Side-chain replacements in a nanobody against a cyanobacterial EthD family reductase

Target, an EthD family reductase: MTVSFFAIYKVPADKAVFDAHYFGTHRQLAQAIPGLLDYRINRVVASQMGESDLHMIVELVFESHSALKAAMASPQAKVAAQDVLKFGGEVVRFYVTEPASGPVI

Starting nanobody binder (numbered sequentially): QVQLVESGGGLVQAGGSLRLSCAASGRTSSIGAMGWFRQAPGKEREFVAAIILYLDTTYYADSVKGRFTISRDNAKNTVYLQMNSLKPEDTAVYYCAANTERSGGFGPESFQYWGQGTQVTVSS

Folding the sequences together gives this model.
Amino acid sequence: MTVSFFAIYKVPADKAVFDAHYFGTHRQLAQAIPGLLDYRINRVVASQMGESDLHMIVELVFESHSALKAAMASPQAKVAAQDVLKFGGEVVRFYVTEPASGPVI
Amino acid sequence: QVQLVESGGGLVQAGGSLRLSCAASGRTSSIGAMGWFRQAPGKEREFVAAIILYLDTTYYADSVKGRFTISRDNAKNTVYLQMNSLKPEDTAVYYCAANTERSGGFGPESFQYWGQGTQVTVSS
């Protein structure tokens, strides 16, 4: 059962500055995190119930809770997390998730 | 409800060391992260360090990395901030903070409970 680490960013003071740093620097740091199965970067383009206060939703996928914990303890993950403080520390929230296993219907 | 009590502040000469403690009580099982912030006179409260309990990972502001170490004692629901190689610029009131929502973050808004603060003064 895979698990995910989410980084959810609210709208920053300057979207262009945020995006330039994210795609020019941060993405490469995040891609270096060991054990990463998938890396999904989602720009928020609309909200169903009014204006969204979210700018970007990022998902890092790992094979297990153990793999996620080991990845987050790595030097590469620490470098990536310290970089978040430079461009998004005031707007970021982090979550760990796992697939829900109840009936869909 | 969580209560946080800081201790260990004081006056120290530049280059010296201090160890801050923050004891948590109340519904401590709801705590997902603990951290330290500081506020110098006339400045905004700034992030110093945090420990994410689920991930057992630590994070530091660039200004303190390599000099400060956050750690915890799960048996006592206590986090510590070991401050080495102190500089006059480290002079501030230091606040312990706890996150009880299932999220991490580095801003003050990511923390729901706060201690009263402990003064650290570093003389030259």
């Amino acid at each position: 059962m895979t698990v995910s680490f989410f980084a959810i960013y609210k709208v920053p003071a300057d979207k262009a500055v945020f995006d330039a740093h994210y795609f020019g620097t941060h993405r490469q740091l995040a891609q270096a995190i060991p054990g990463l199965l998938d890396y999904r970067i989602n720009r928020v383009v609309a909200s169903q119930m009014g204006e969204s206060d979210l700018h970007m939703i990022v998902e890092l996928v790992f094979e297990s809770h153990s793999a996620l914990k080991a990845a987050m303890a790595s030097p590469q993950a620490k470098v990536a997390a310290q970089d978040v403080l430079k461009f998004g520390g005031e707007v970021v929230r982090f979550y760990v998730t796992e697939p829900a296993s109840g009936p869909v219907i | 409800q969580v209560q946080l009590v800081e201790s260990g502040g004081g006056l120290v000469q530049a280059g010296g060391s201090l160890r801050l403690s923050c004891a948590a009580s109340g519904r401590t099982s709801s705590i997902g992260a603990m951290g330290w912030f500081r506020q110098a006179p006339g400045k905004e409260r700034e992030f110093v360090a945090a420990i994410i309990l689920y991930l057992d990972t630590t994070y530091y502001a660039d200004s303190v990395k390599g000099r400060f170490t956050i750690s915890r004692d799960n048996a006592k629901n206590t986090v510590y901030l070991q401050m080495n190689s102190l500089k006059p610029e480290d002079t501030a009131v230091y606040y312990c903070a706890a996150n009880t929502e299932r999220s991490g973050g580095f801003g003050p808004e990511s923390f729901q409970y706060w201690g009263q603060g402990t003064q650290v003064t570093v003389s030259s």

All structures and outcomes here were computed by structure prediction, and no binding was measured.

Round 1. In CDR3, glycine 105 was changed to leucine and phenylalanine 106 to isoleucine. The glycine had grazed target Val92 and Phe94, and the phenylalanine had packed against these, Leu85 and Gly89. Put simply, the pair made the binder stick more tightly in the prediction, and it became the parent sequence. The pose shifted: Leu105 covered target Leu85, Val92 and Phe94, Ile106 reached Glu90, and both formed backbone hydrogen bonds with Gly89. Nonpolar packing combined with backbone pairing probably helped.

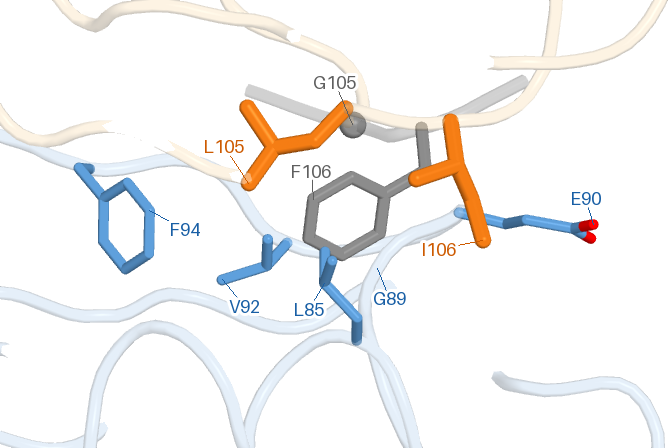
Glycine 105 to leucine and phenylalanine 106 to isoleucine near target Leu85, Gly89 and Phe94, with old side chains gray (laid onto the new pose), new ones orange and target residues blue. Each close-up shows one of several predicted models, with close polar atoms joined by dashes; a bond that most other predictions lack is treated as absent in the text.

Round 2. Leucine 55 was changed to phenylalanine, tyrosine 59 to tryptophan and serine 110 to asparagine. The CDR2 leucine had touched target Phe5 and Met72, the tyrosine Ala81, Leu85 and Phe94, and the serine barely Glu90. Predicted affinity went down. Both larger rings added packing, and Trp59 and Asn110 hydrogen-bonded to the target backbone, so the contacts did not explain the decline.

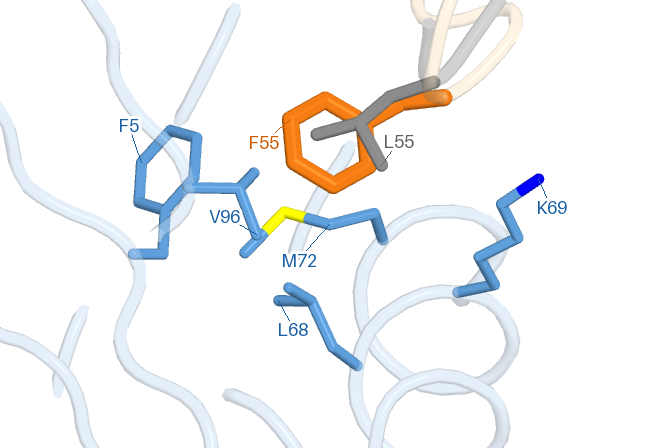
Leucine 55 to phenylalanine beside target Phe5, Leu68, Met72 and Val96.

Round 3. Arginine 102, which skimmed target Val92 through Tyr95, was changed to glycine, and serine 110, near target Glu90, to aspartate. Modelled binding was down against the parent sequence. Gly102 kept only faint contact and Asp110 had no steady partner; glycine may have loosened the loop.

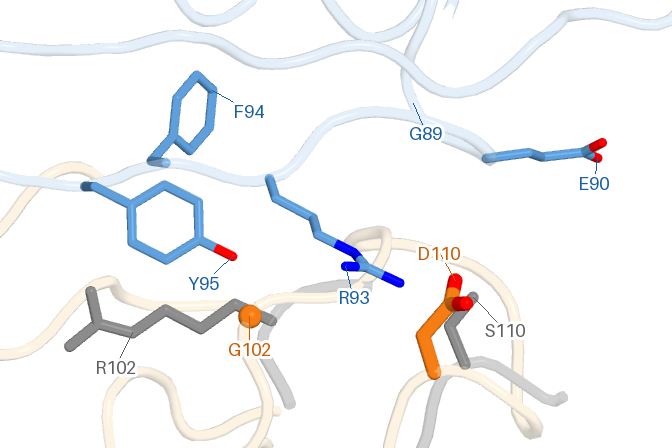
Arginine 102 to glycine and serine 110 to aspartate near target Glu90 and Arg93.

Round 4. Isoleucine 52, which brushed target Phe94, was changed to tryptophan, and leucine 105, on target Leu85, Val92 and Phe94, to glycine. With these replacements, the complex was expected to be less stable. Trp52 reached target Leu85, but Gly105 kept only its backbone bond, and binder Tyr54 lost target His65 and Lys69. Reduced packing in both loops was a plausible cause.

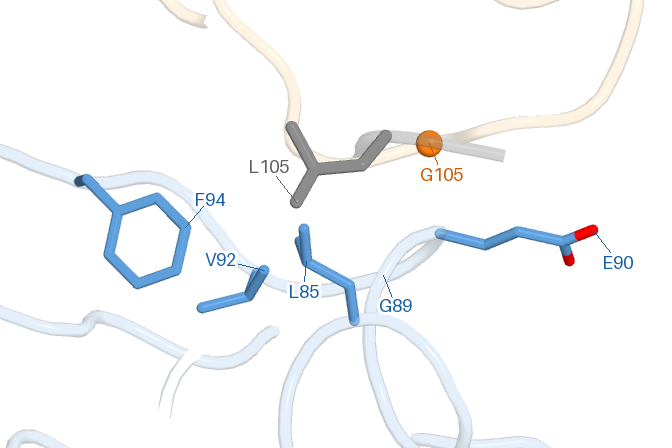
Leucine 105 to glycine near target Leu85, Val92 and Phe94.

Round 5. Threonine 58 to leucine, glycine 104 to lysine and leucine 105 to methionine were evaluated. The threonine had grazed target Gln82, the glycine's backbone had bonded to Val92, and the leucine had covered the neighbouring nonpolar patch. This binder was predicted to bind far more weakly than the parent sequence. It could not be placed reliably; lysine may have crowded the close backbone approach that glycine allowed.

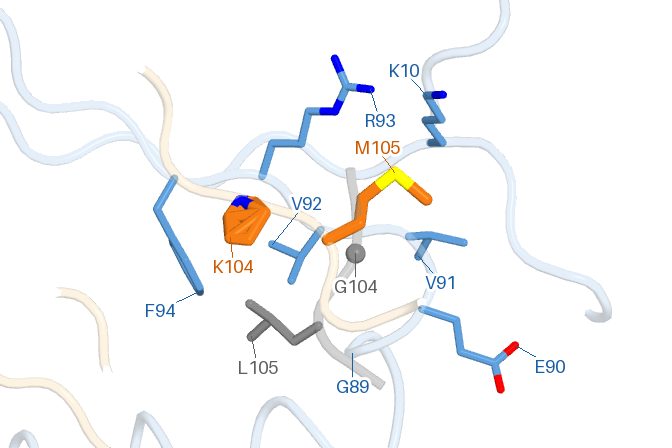
Glycine 104 to lysine and leucine 105 to methionine near target Val92, Arg93 and Phe94.

Round 6. Arginine 102, lightly touching target Val92 through Tyr95, was changed to lysine, and glycine 107, without a steady partner, to leucine. The pair made the modelled binder stick more tightly and was carried forward. Lys102 only grazed target Arg93 and Leu105 lost its packing on Phe94, but Leu107 settled against Glu90. Covering that glutamate's aliphatic stem may have contributed.

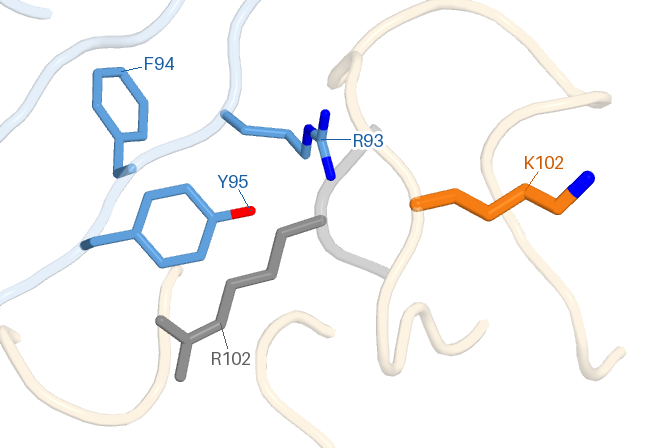
Arginine 102 to lysine beside target Arg93, Phe94 and Tyr95.

Round 7. Threonine 100 was changed to glutamate, serine 110 to aspartate and phenylalanine 111 to tyrosine. Only the serine had touched the target, faintly, at Glu90. Predicted affinity went up, and all three were kept. None made steady contact, and binder Gly104 and Leu105 lost their backbone bonds to the target, so the contacts left the gain unexplained. Asp110 had also appeared in the weaker variant of round 3, leaving its own effect unclear.

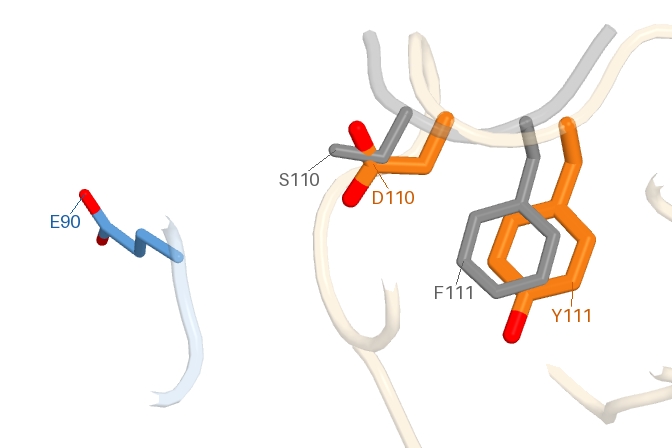
Serine 110 to aspartate and phenylalanine 111 to tyrosine near target Glu90.

Round 8. Leucine 55 was changed to histidine, serine 103 to aspartate and isoleucine 106 to leucine. The leucine had rested on target Phe5, Leu68 and Met72, the serine on Arg93, and the isoleucine on Gly89 and Glu90. Computed binding was far down against the parent sequence. No dependable pose emerged; polar histidine may have suited its oily surroundings poorly.

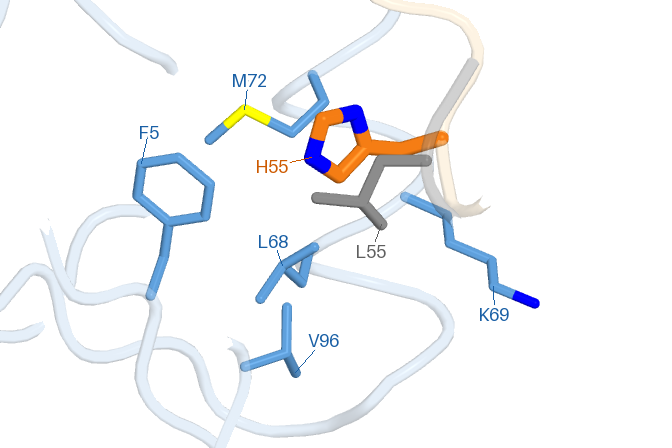
Leucine 55 to histidine beside target Phe5, Leu68 and Met72.

Round 9. Isoleucine 52, against target Phe94, was changed to phenylalanine, and leucine 55, against target Phe5, Leu68 and Met72, to tyrosine. Given both replacements, the complex was predicted to be less stable. Phe52 stayed on Phe94, while Tyr55 gained Lys69 and Val96 but lost Leu68. Together with round 2, this hinted that a ring fitted position 55 less well than leucine.

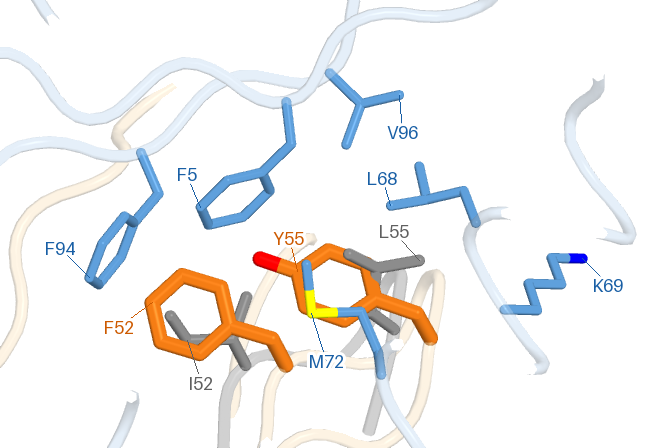
Isoleucine 52 to phenylalanine and leucine 55 to tyrosine near target Phe5, Met72 and Phe94.

Round 10. Serine 103 to isoleucine and leucine 105 to tyrosine were evaluated. The serine had packed against target Arg93, while the leucine by now only brushed Leu85, Gly89, Val92 and Phe94. This binder was expected to bind far more weakly. Tyr105 packed widely and hydrogen-bonded to the target Ala81 backbone, but Ile103 moved from Arg93 to Phe94, which binder Ile52 lost. The bulkier pair possibly competed with CDR2 for space.

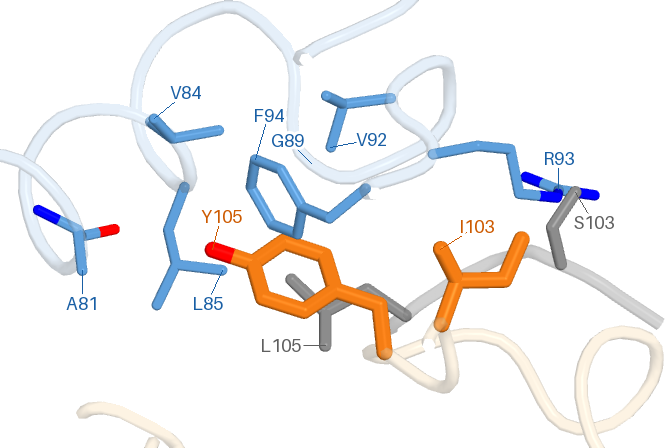
Serine 103 to isoleucine and leucine 105 to tyrosine near target Ala81, Leu85 and Phe94.

Round 11. Isoleucine 52 was changed to phenylalanine, threonine 57 to isoleucine and glutamate 100 to glycine. The isoleucine had lain on target Phe94, the threonine had grazed Ala81, and the glutamate had no steady partner. The trio made the binder stick more tightly in the model and became the parent sequence. Phe52 now spanned target Phe5, Phe94 and Val96, and Ile57 packed against Phe5 and Met72. Fuller coverage of this hydrophobic surface probably helped, although round 9 showed that Phe52 did not guarantee a gain.

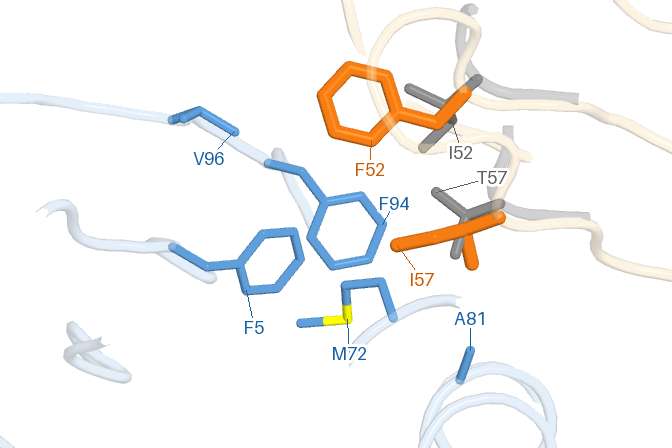
Isoleucine 52 to phenylalanine and threonine 57 to isoleucine near target Phe5, Met72, Phe94 and Val96.

Round 12. Leucine 55, now touching target Phe5, Leu68, Lys69, Met72 and Val96, was changed to methionine, and leucine 105, on target Leu85 and Val92, to glutamate. Predicted affinity fell steeply. The binder's placement was uncertain; putting a charge against nonpolar side chains seemed the likelier cost.

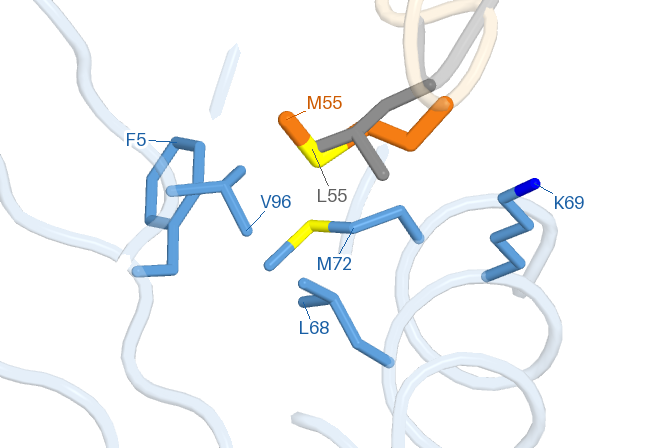
Leucine 55 to methionine beside target Phe5, Leu68 and Met72.

Round 13. Leucine 105, on target Leu85 and Val92, and leucine 107, on target Glu90, were each changed to glycine. Modelled binding was far below that of the parent sequence. Binder Gly104 gained a backbone bond to target Phe94, but neither new glycine packed, and Ile106 left Glu90. The leucines had probably anchored the loop.

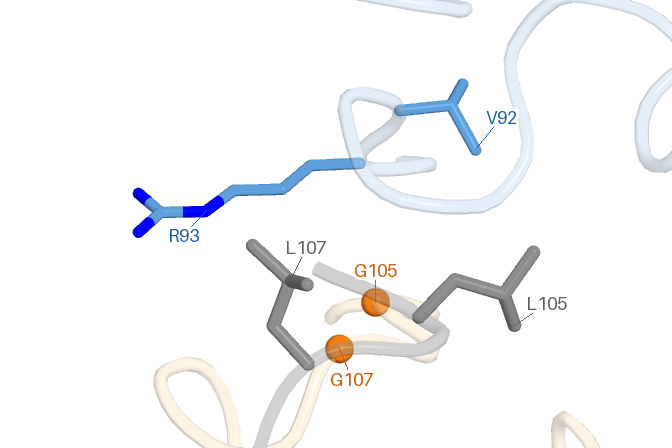
Leucines 105 and 107 to glycine near target Val92 and Arg93, with the old binder laid onto the new pose.

Round 14. Glycine 100, without steady contact, was changed to leucine, while leucines 105 and 107, on target Leu85, Val92 and Glu90, were again changed to glycine. Carrying these replacements, the complex was expected to be much less stable. Leu100 found no partner, and binder Phe52 lost target Phe5 and Val96. A leucine away from the interface apparently could not replace two within it.

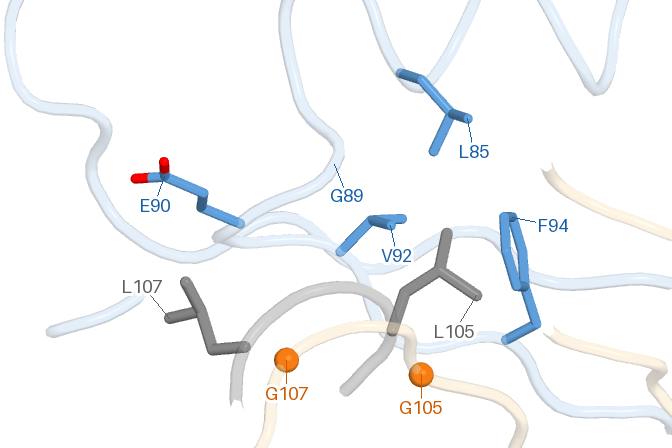
Leucines 105 and 107 to glycine near target Leu85, Glu90 and Val92.

Round 15. Serine 103 to asparagine and glycine 104 to glutamate were evaluated. The serine had hydrogen-bonded to target Arg93, and the glycine had skimmed Val92 and Arg93. This binder was predicted to bind far more weakly. It found no trustworthy pose. As in round 5, a long charged side chain at 104 may have lacked room beside the target strand.

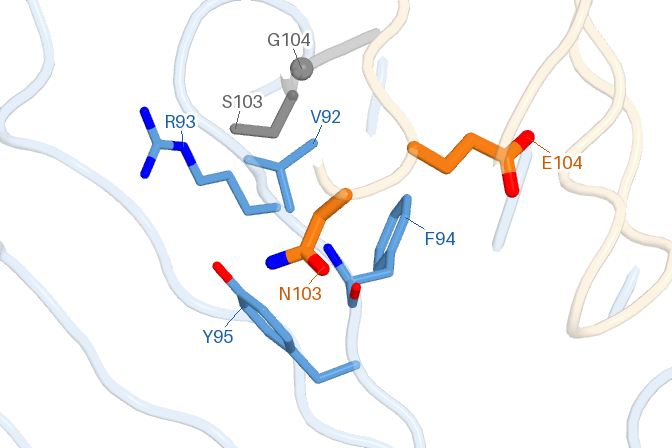
Serine 103 to asparagine and glycine 104 to glutamate, laid onto the earlier pose near target Val92 and Arg93.

Round 16. Leucine 55, in the patch around target Phe5 and Met72, was changed to lysine, and leucine 107, on target Glu90, to glutamate. The pair made the binder stick far less tightly in the prediction. No pose was convincing. Each new charge may have been repelled, by target Lys69 and Glu90 respectively.

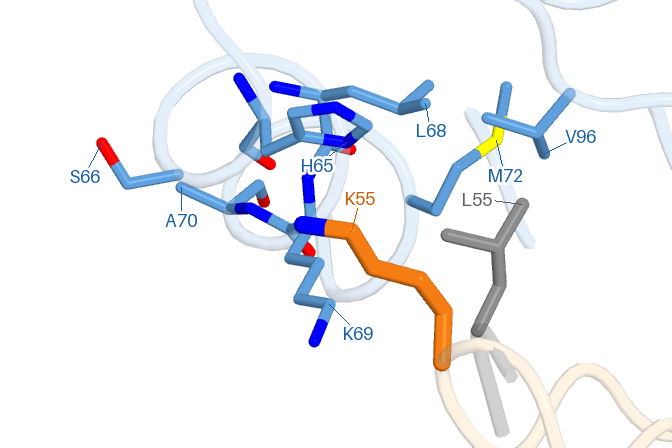
Leucine 55 to lysine, laid onto the earlier pose near target Leu68, Lys69 and Met72.

Round 17. Tyrosine 59 was changed to phenylalanine, serine 103 to aspartate and leucine 107 to tryptophan. The tyrosine had touched target Ala81, Leu85 and Phe94, the serine Arg93, and the leucine Glu90. Predicted affinity went down. Both new rings kept those partners, and Asp103 formed salt bridges with target Lys10 and Arg93. However, binder Phe52 lost target Phe5 and Val96, and Tyr54 lost Lys69, which perhaps outweighed the charge pairing.

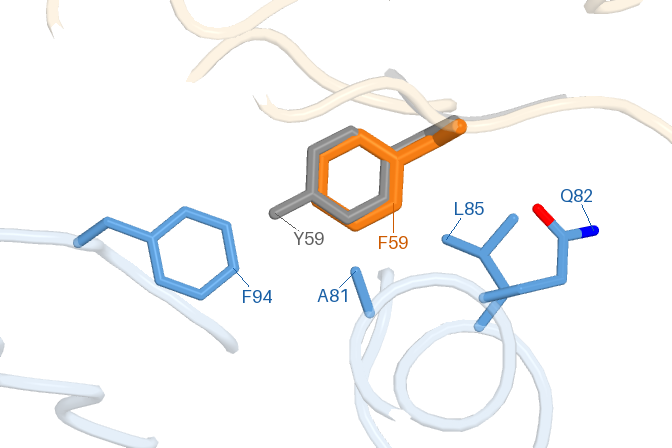
Tyrosine 59 to phenylalanine beside target Ala81, Leu85 and Phe94.

Round 18. Leucine 55 was changed to glutamine, isoleucine 106 to asparagine and leucine 107 to aspartate. The first had covered the patch around target Phe5; the others had packed against Glu90, with the isoleucine also on Gly89. Computed binding was far down against the parent sequence. The model could not position this variant with confidence, plausibly because three hydrophobic contact residues had turned polar.

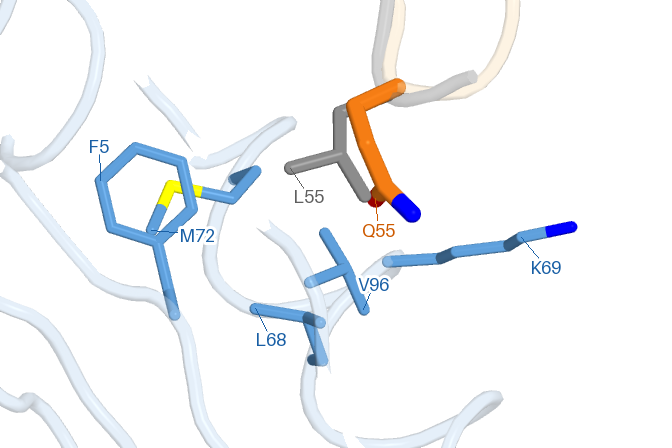
Leucine 55 to glutamine, laid onto the earlier pose near target Phe5, Leu68 and Met72.

Round 19. Tyrosine 54 was changed to aspartate, threonine 58 to histidine and leucine 105 to isoleucine. The tyrosine had hydrogen-bonded to target His65 and packed against Lys69 and Val96, the threonine had grazed Gln82, and the leucine had covered Leu85 and Val92. With these replacements, the complex was predicted to be far less stable. His58 and Ile105 kept the old contacts, Ile105 adding Phe94, but Asp54 made only a salt bridge with Lys69. Binder Phe52 and Leu55 also lost target Val96, suggesting that the tyrosine ring had supported CDR2 packing.

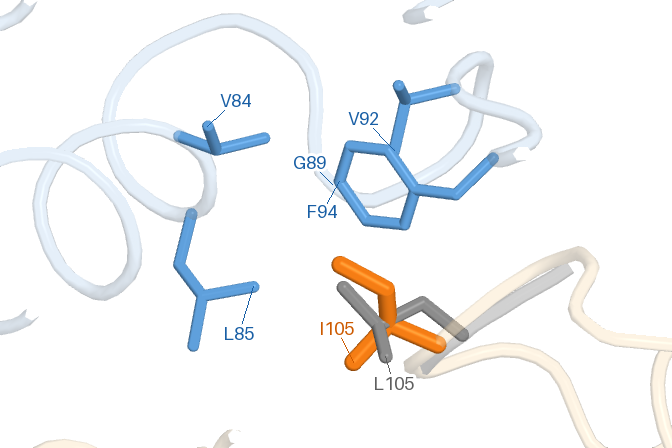
Leucine 105 to isoleucine near target Leu85, Val92 and Phe94.

The best design came from round 11 and combined the replacements kept from rounds 1, 6, 7 and 11. It was predicted to bind far better than the starting nanobody, with a confidently modelled interface.

Best sequence: QVQLVESGGGLVQAGGSLRLSCAASGRTSSIGAMGWFRQAPGKEREFVAAIFLYLDITYYADSVKGRFTISRDNAKNTVYLQMNSLKPEDTAVYYCAANGEKSGLILPEDYQYWGQGTQVTVSS

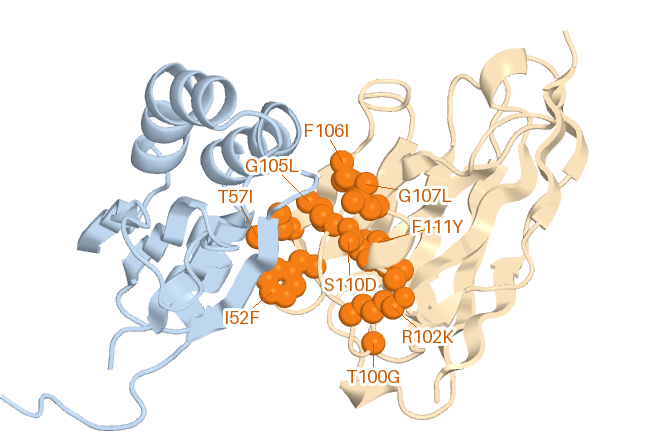
The final complex, with the target pale blue, the binder pale orange and side chains differing from the start as orange spheres.

Overall, the predictions favored hydrophobic coverage by two loops. In CDR2, aromatic Phe52 and aliphatic Leu55 and Ile57 covered the surface around target Phe5, Met72 and Val96. They were flanked by Tyr54, bonded to target His65, and Tyr59, on target Ala81, Leu85 and Phe94, while framework Tyr60 and Lys65 met target Gln82. In CDR3, the models favored a small hydrogen-bonding serine at 103 for target Arg93, glycine at 104, and branched aliphatic residues at 105 to 107 for target Leu85, Val92, Gly89 and Glu90.

The predictions disfavored variants with polar or aromatic residues at 55, long charged ones at 104, glycine or charge at 105 and 107, or salt bridges gained at the expense of packing. Because every round combined replacements, each single-position preference remained an inference.